# Editing a nanobody against calmodulin-like protein 5

The target is calmodulin-like protein 5 from lampreys (Petromyzontidae).

Target sequence: MAQKTKEETLLDLFKAIDTDNSGTLTAKEILAVLNNPNLKSPKKHTLKEVEALVASIDTSGDGKVDFKEFLQVFKSHM

Starting nanobody, numbered sequentially along the chain: QVQLVESGGGLVQAGGTLKLSCAASGSISIVLLEAWYRQAPGKQRELVASILMGLAESYADSVKGRFTISKDNAENTLYLRMNSLKPEDTAVYYCKAFGFSGGKPVDYWGQGTQVTVSS

Predicted starting complex, target first:
């Protein structure tokens, strides 16, 4: 399998979540990825949990996550 | 609170294989990053491999094709399988987990395990 750098992976992940190509991620889009049955997740996440996550990282206050915010949360913890 | 404990390090000949384990004593509500870092003497800690949102893997250029990150969710254990080891892979290897619990970011680090690759 092809192995990717962290920035390539983050961009591809963002695009995979942003299914309508709006340039922003909603809590519902993030939830769908976290609850994807192929991930073998130990529990199902709730929309309310993910809304709290979005509120924590959404600096613009519009209830959505753009790529800058997405990248920043990972880079500040990588 | 979560504790991360690495194991599986040791001394190995160049060309050899090791498998590192990082067992977690608890869980993060929403996991965003699970990763292995390493730090060689006199160098800065560097990201080696990561799993993003349980989905996407990434690797440093220096380990691509030789190292594989994986997670066993049932045992809550992160792995790093290291093949074709080189003396320059000698370092302390640390695991890290990052995500959100209770609506707030949380980061946990393990204590590290030594990997020494002899020529």
């Amino acid at each position: 399998m092809a192995q990717k750098t962290k920035e390539e992976t983050l961009l591809d992940l963002f695009k995979a979540i942003d299914t309508d190509n709006s340039g922003t991620l909603t809590a519902k889009e993030i939830l769908a990825v976290l609850n994807n049955p192929n991930l073998k997740s130990p529990k199902k996440h709730t929309l309310k949990e993910v809304e709290a996550l979005v509120a924590s990282i959404d600096t613009s206050g519009d209830g959505k996550v753009d790529f800058k915010e997405f990248l920043q949360v990972f880079k500040s913890h990588m | 609170q979560v504790q991360l404990v690495e194991s599986g390090g040791g001394l190995v000949q160049a060309g050899g294989t090791l498998k590192l384990s990082c067992a977690a004593s608890g869980s993060i509500s929403i996991v965003l990053l699970e990763a292995w870092y390493r730090q060689a003497p006199g160098k800065q800690r560097e990201l080696v491999a990561s799993i993003l949102m349980g989905l996407a893997e990434s690797y440093a250029d220096s380990v691509k094709g030789r190292f594989t990150i994986s997670k066993d969710n049932a045992e809550n254990t992160l792995y790093l399988r290291m093949n074709s080891l080189k003396p320059e892979d000698t370092a302390v290897y640390y695991c890290k987990a990052f995500g959100f619990s209770g609506g707030k970011p949380v980061d946990y680090w393990g204590q590290g395990t030594q990997v020494t690759v002899s020529s």

All structures and outcomes here are computed predictions about the binding interface, not measurements.

## Trial 1: L33M

L33M, in the nanobody's CDR1 loop, leaves predicted binding essentially unchanged. The leucine rests against target M78, and the more flexible methionine does the same. A few contacts shift elsewhere, but either hydrophobic side chain seems adequate here. The edit is not kept.

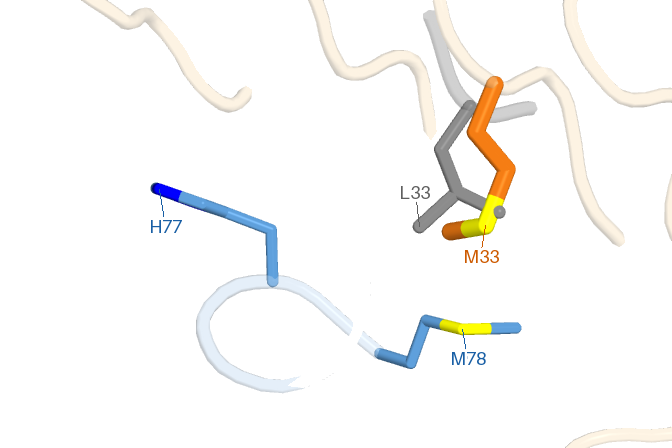
L33M beside target H77 and M78, with the old side chain in gray, the new one in orange and target residues in blue. These views use one predicted model apiece and draw its polar contacts as dashes; the description keeps to bonds found in a majority of the models.

## Trial 2: S58D

S58D, in CDR2, is predicted to improve binding. The serine only grazes target K4, K6 and T9, whereas the aspartate forms a hydrogen bond with T9. Its extra reach probably helps, and a negative charge may also suit the nearby lysines, although no salt bridge appears. This becomes the best design so far.

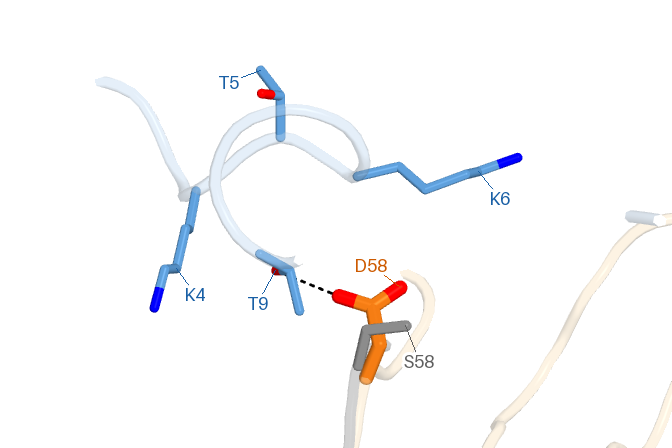
S58D with target K4, T5, K6 and T9.

## Trial 3: S29T/G54A/K96N

With S29T/G54A/K96N, one edit in each CDR, the modelled interface deteriorates sharply. Binder S29 has a hydrogen bond to target E49 and bonds through its backbone to K43 and H45. Threonine keeps only the H45 bond and simply leans on E49. In CDR3, binder K96 donates a hydrogen bond to the backbone of target H77, while the shorter asparagine finds no lasting partner.

Binder A54 does gain a backbone hydrogen bond with target K40 and a contact with S41. The lost polar interactions plausibly outweigh these gains, but no single edit can be blamed. All three are dropped.

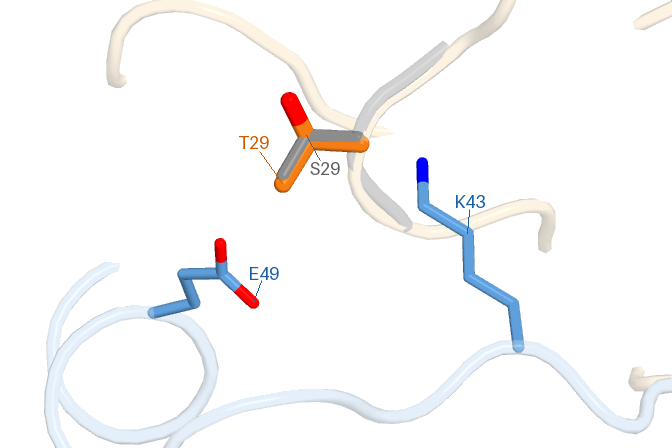
S29T with target K43 and E49.

## Trial 4: L55I/A56R/P105I

L55I/A56R/P105I is predicted to stabilize the complex. In CDR2, isoleucine 55 covers the same hydrophobic patch as leucine, formed by target L13, V33 and L39. Next door, alanine 56 hardly reaches target T9, while the long arginine lies against target L13.

In CDR3, proline 105 only skims target S56 and H77, but isoleucine settles against V73 and H77. Binder F98 also gains target F74, and binder F100 gains target A52. Fuller packing by both loops is a likely explanation, though the edits' shares cannot be separated here. All three join S58D in the best design so far.

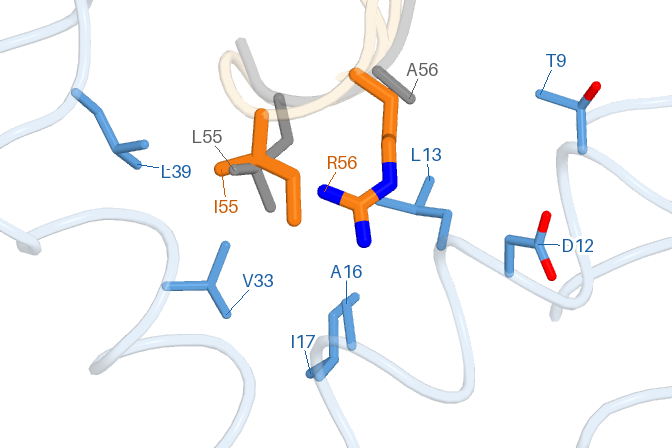
L55I and A56R among target residues including T9, D12, L13, V33 and L39.

## Trial 5: S29W/L32T/D58L

S29W/L32T/D58L is far less likely to bind, by the model. The nanobody cannot be placed reliably on the target, so only the old contacts offer clues.

Tryptophan adds great bulk at CDR1 position 29, where the backbone bonds to target K43. Threonine puts a smaller, polar group where binder L32 meets the hydrophobic target residues L53 and F74. Leucine removes the charge at position 58, beside target T9. Any of these could contribute, and none is kept.

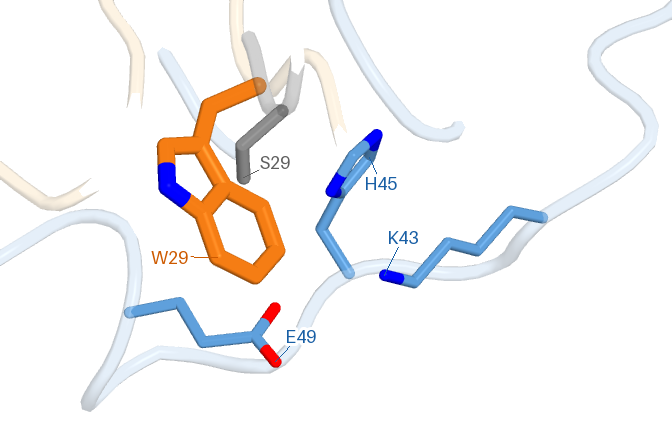
S29W with target K43, H45 and E49.

## Trial 6: I28L/G54Q/V106I

I28L/G54Q/V106I makes no appreciable difference to predicted binding. CDR1 residue 28 only brushes target K43 in either form, and CDR3 residue 106 has no stable contact before or after. In CDR2, glutamine 54 extends toward target L34, L39, S41 and H45 without engaging them firmly.

Binder L52 loses its contact with target L10 at no evident cost. The edited side chains appear peripheral, and the best design so far stands.

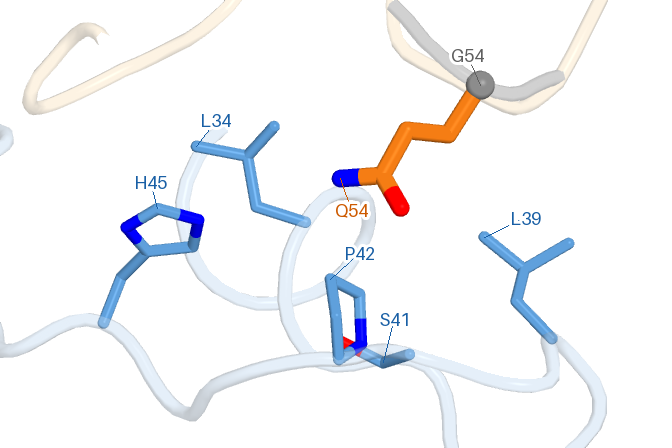
G54Q with target L34, L39, S41, P42 and H45.

## Trial 7: G54Q

On its own, G54Q is expected to neither help nor hurt. The glycine makes a glancing contact with target L39, and glutamine adds similarly faint ones with L34 and S41. There seems to be room for a side chain at this point in CDR2, but the amide finds no hydrogen bond. Glycine stays.

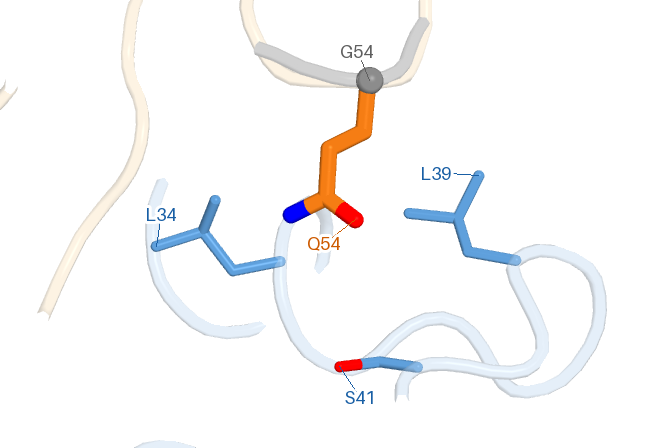
G54Q with target L34, L39 and S41.

## Trial 8: I30F/L52D/D107K

I30F/L52D/D107K is predicted to impair binding severely. No dependable bound arrangement emerges, so the new contacts are unknown.

In CDR1, binder I30 nestles among target L34, E49, V50 and L53, where a rigid phenyl ring may not fit. In CDR2, binder L52 lies against target L10 and F74, an oily setting in which aspartate would be costly to bury. In CDR3, binder D107 hydrogen bonds with target H77, and lysine reverses its charge. Each edit has a plausible cost, and the set is discarded.

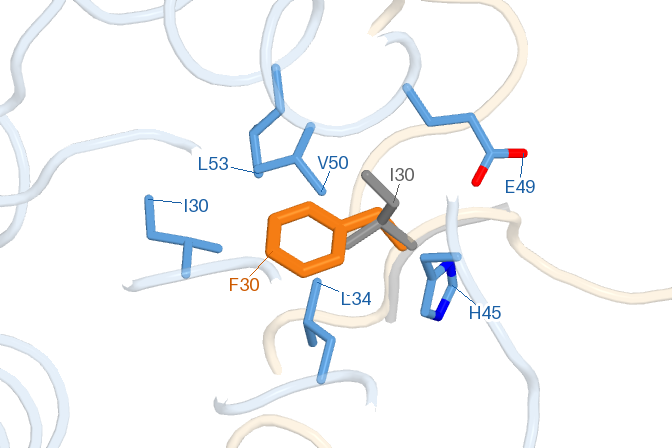
I30F, with the variant laid onto the earlier design's pose, among target I30, L34, H45, E49, V50 and L53.

## Trial 9: S29A

The modelled interface holds steady with S29A. Serine's backbone hydrogen bond to target K43 gives way to one from alanine's backbone to target H45, and binder L52 slips off target L10. Because this CDR1 position bonds through its main chain, the hydroxyl appears dispensable in this design. The edit is not carried forward.

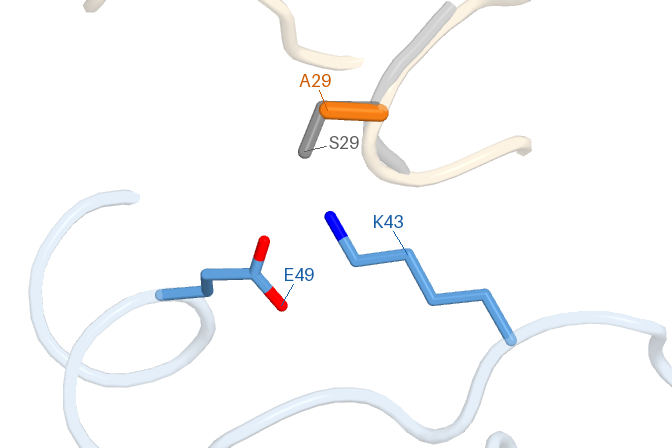
S29A with target K43 and E49.

## Trial 10: I55F

I55F leaves the design about as likely to bind, by the model. Phenylalanine keeps the contacts with target L13, V33 and L39 and also reaches A16. Its CDR2 neighbours adjust: binder R56 loses target L13, and binder L52 trades target L10 for L13. The patch apparently accepts a larger hydrophobic residue, but contacts are redistributed without a net benefit. Isoleucine remains.

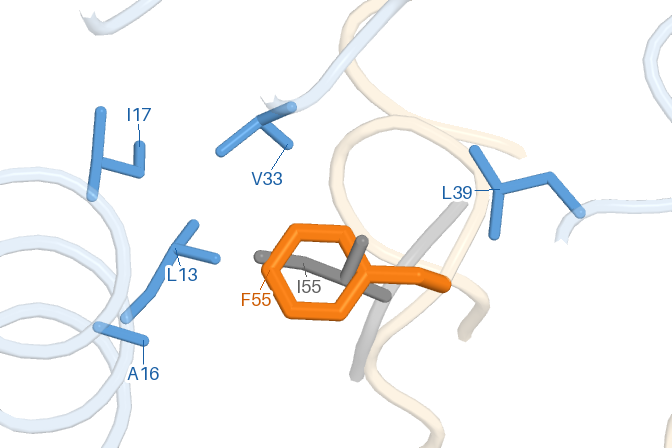
I55F with target L13, A16, I17, V33 and L39.

## Trial 11: D58M

D58M has little effect on predicted binding. In the best design so far, the aspartate rests against target T9. Methionine touches target K6, T9 and M78, and binder R56 gains a salt bridge with target D12.

These additions do not explain the flat result. Still, an uncharged residue does as well as aspartate, which suggests that reaching T9 matters more than charge at this CDR2 position. Aspartate is retained.

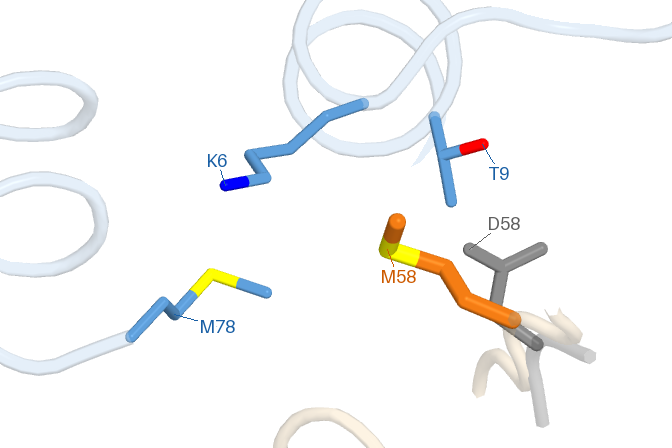
D58M with target K6, T9 and M78.

## Trial 12: G54I

G54I is predicted to leave the complex about as stable as before. Isoleucine sits against target L34, L39 and S41, where glycine scarcely makes contact, but binder R56 loses its hold on target L13. The gain and loss may cancel, or this space beside the target's loop may offer little reward for being filled. The edit is set aside.

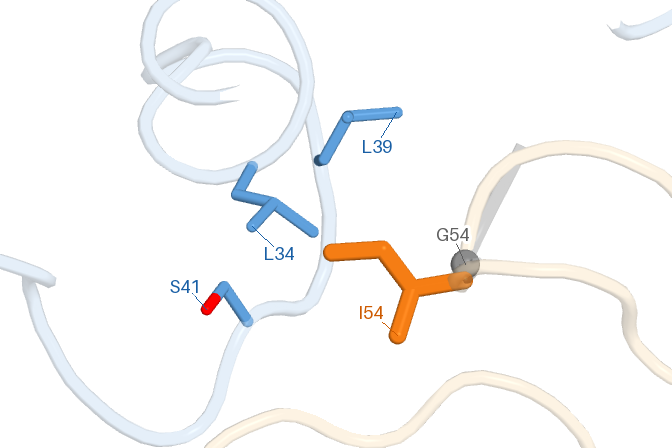
G54I with target L34, L39 and S41.

## Trial 13: I105G

I105G is expected to hurt binding. Without a side chain, this CDR3 position loses its contacts with target V73 and H77. The effect also spreads: binder L32 loses target L53, binder F100 loses target A52, and binder F98 shifts from target F74 to V73.

This single edit isolates the value of isoleucine over glycine. It probably both covers the target's last helix and supports neighbouring side chains, while glycine may loosen the loop. I105 stays.

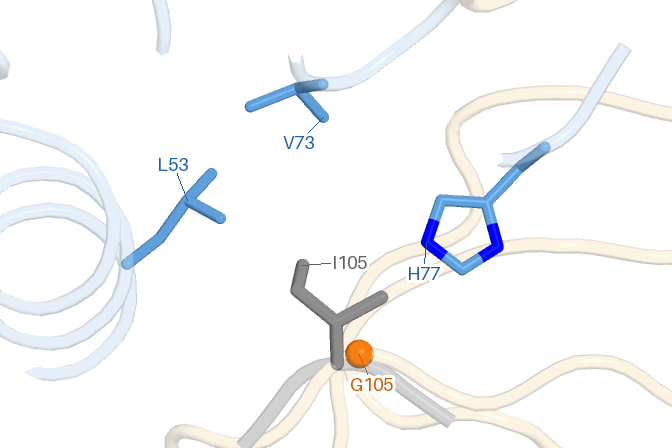
I105G with target L53, V73 and H77.

## Trial 14: I28Y/K96E/F100M

I28Y/K96E/F100M is predicted to destabilize the complex greatly. Tyrosine 28, like isoleucine, only skirts target K43, so the larger changes are in CDR3. Glutamate 96 cannot donate lysine's hydrogen bond to the backbone of target H77. Methionine 100 keeps target A52 and L53 but loses S56, and binder I105 also comes away from target H77.

A few new hydrophobic contacts elsewhere do not compensate. As in trial 3, a large setback accompanies the loss of binder K96, which implicates the lysine without isolating it. None of the edits is kept.

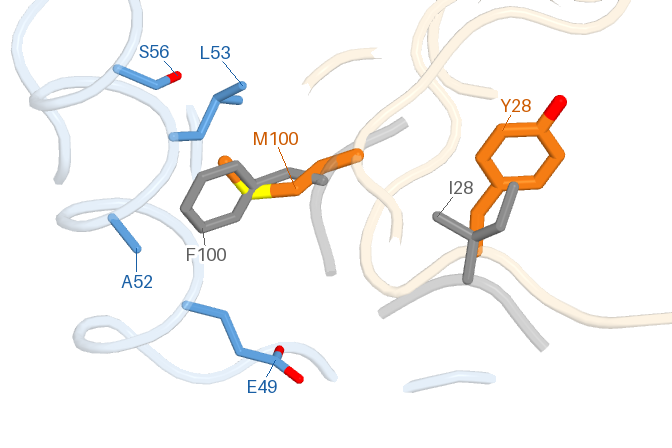
F100M and I28Y, shown with target E49, A52, L53 and S56.

## Trial 15: L33M/G54F/I105P

With L33M/G54F/I105P, the modelled interface deteriorates. Methionine 33 again preserves the contact with target M78, and phenylalanine 54 gains target S41 and P42. Proline, back at position 105, touches target H77 but gives up V73.

Since L33M was neutral earlier and position 54 has tolerated other side chains, the loss of isoleucine is the leading suspect. A cost from the aromatic ring cannot be excluded, however. The best design so far is unchanged.

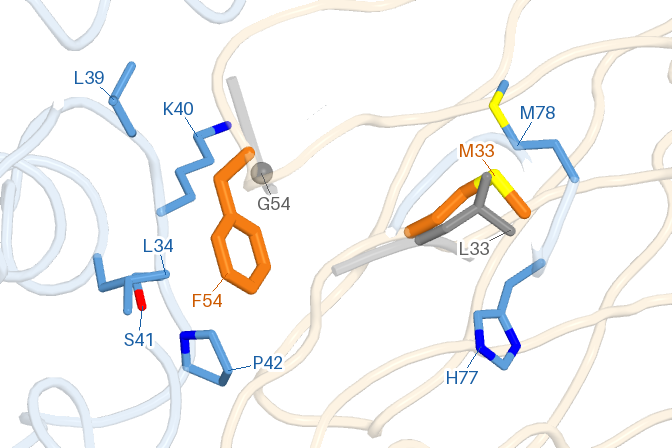
G54F and L33M, shown with target residues including L39, S41, P42 and M78.

## Trial 16: S29T/D58S/F98Q

S29T/D58S/F98Q is less likely to bind, by the model. Threonine 29 moves its backbone bond from target K43 to H45 and leans on E49, while serine 58 retains only a faint contact with target T9. In CDR3, glutamine 98 exchanges phenylalanine's packing against target F74 and H77 for a hydrogen bond to the backbone of V73.

Elsewhere, binder Y37 gains a hydrogen bond to target H77, but binder I55 loses target L39 and binder N73 loses its bond to target K40. Reduced aromatic packing and the reversal of S58D may both contribute. These edits are dropped.

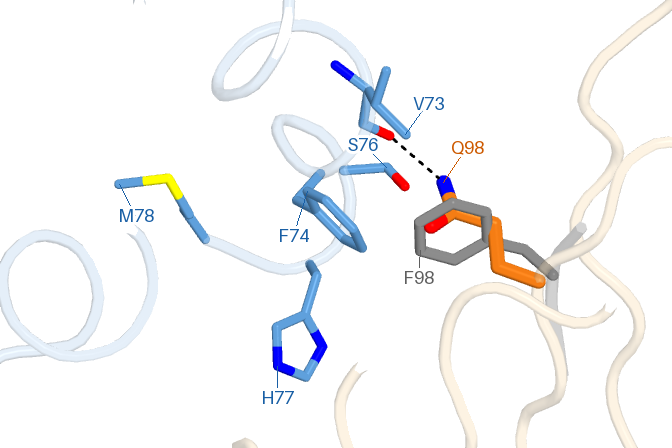
F98Q with target V73, F74, S76, H77 and M78.

## The resulting design

The best design overall carries L55I/A56R/S58D/P105I, from trials 2 and 4. It is predicted to bind better than the starting nanobody, and its interface is modelled with confidence.

Final sequence: QVQLVESGGGLVQAGGTLKLSCAASGSISIVLLEAWYRQAPGKQRELVASILMGIREDYADSVKGRFTISKDNAENTLYLRMNSLKPEDTAVYYCKAFGFSGGKIVDYWGQGTQVTVSS

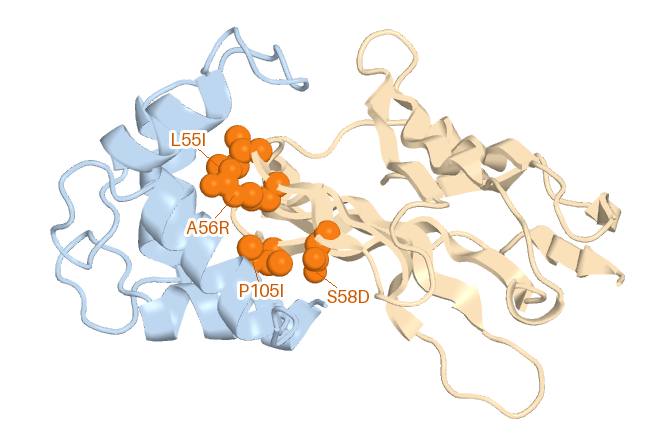
The whole final complex, with the target in pale blue, the binder in pale orange and the side chains that differ from the start as orange spheres.

## What this target wants from a binder

The predictions favor hydrophobic coverage of the target's helices by all three CDRs. In CDR1, binder I30 and L32 together cover target L34, V50, L53 and F74. In CDR2, binder L52, M53 and I55 cover target L10, L13, I17, V33 and F70, and position 55 also accepts phenylalanine. In CDR3, the rings of binder F98 and F100 meet target F74 and L53 respectively. The most direct evidence is at binder position 105, where isoleucine against target V73 and H77 outperforms glycine.

Around this core, the favored designs keep hydrogen bonds from binder K96 and D107 to target H77, and from framework N73 to target K40. Binder position 58 does well with a side chain long enough to engage target T9, whether aspartate or methionine. Binder R56 adds contact with target L13, though its own benefit is not isolated. Extra contacts from positions 54 and 55 bring no predicted gain.

The predictions argue against stripping the side chain from position 105. More tentatively, because these edits came in groups, they discourage replacing K96, reversing the charge of D107, putting polar residues at binder positions 32, 52 or 98, and crowding positions 29 and 30 with aromatic rings.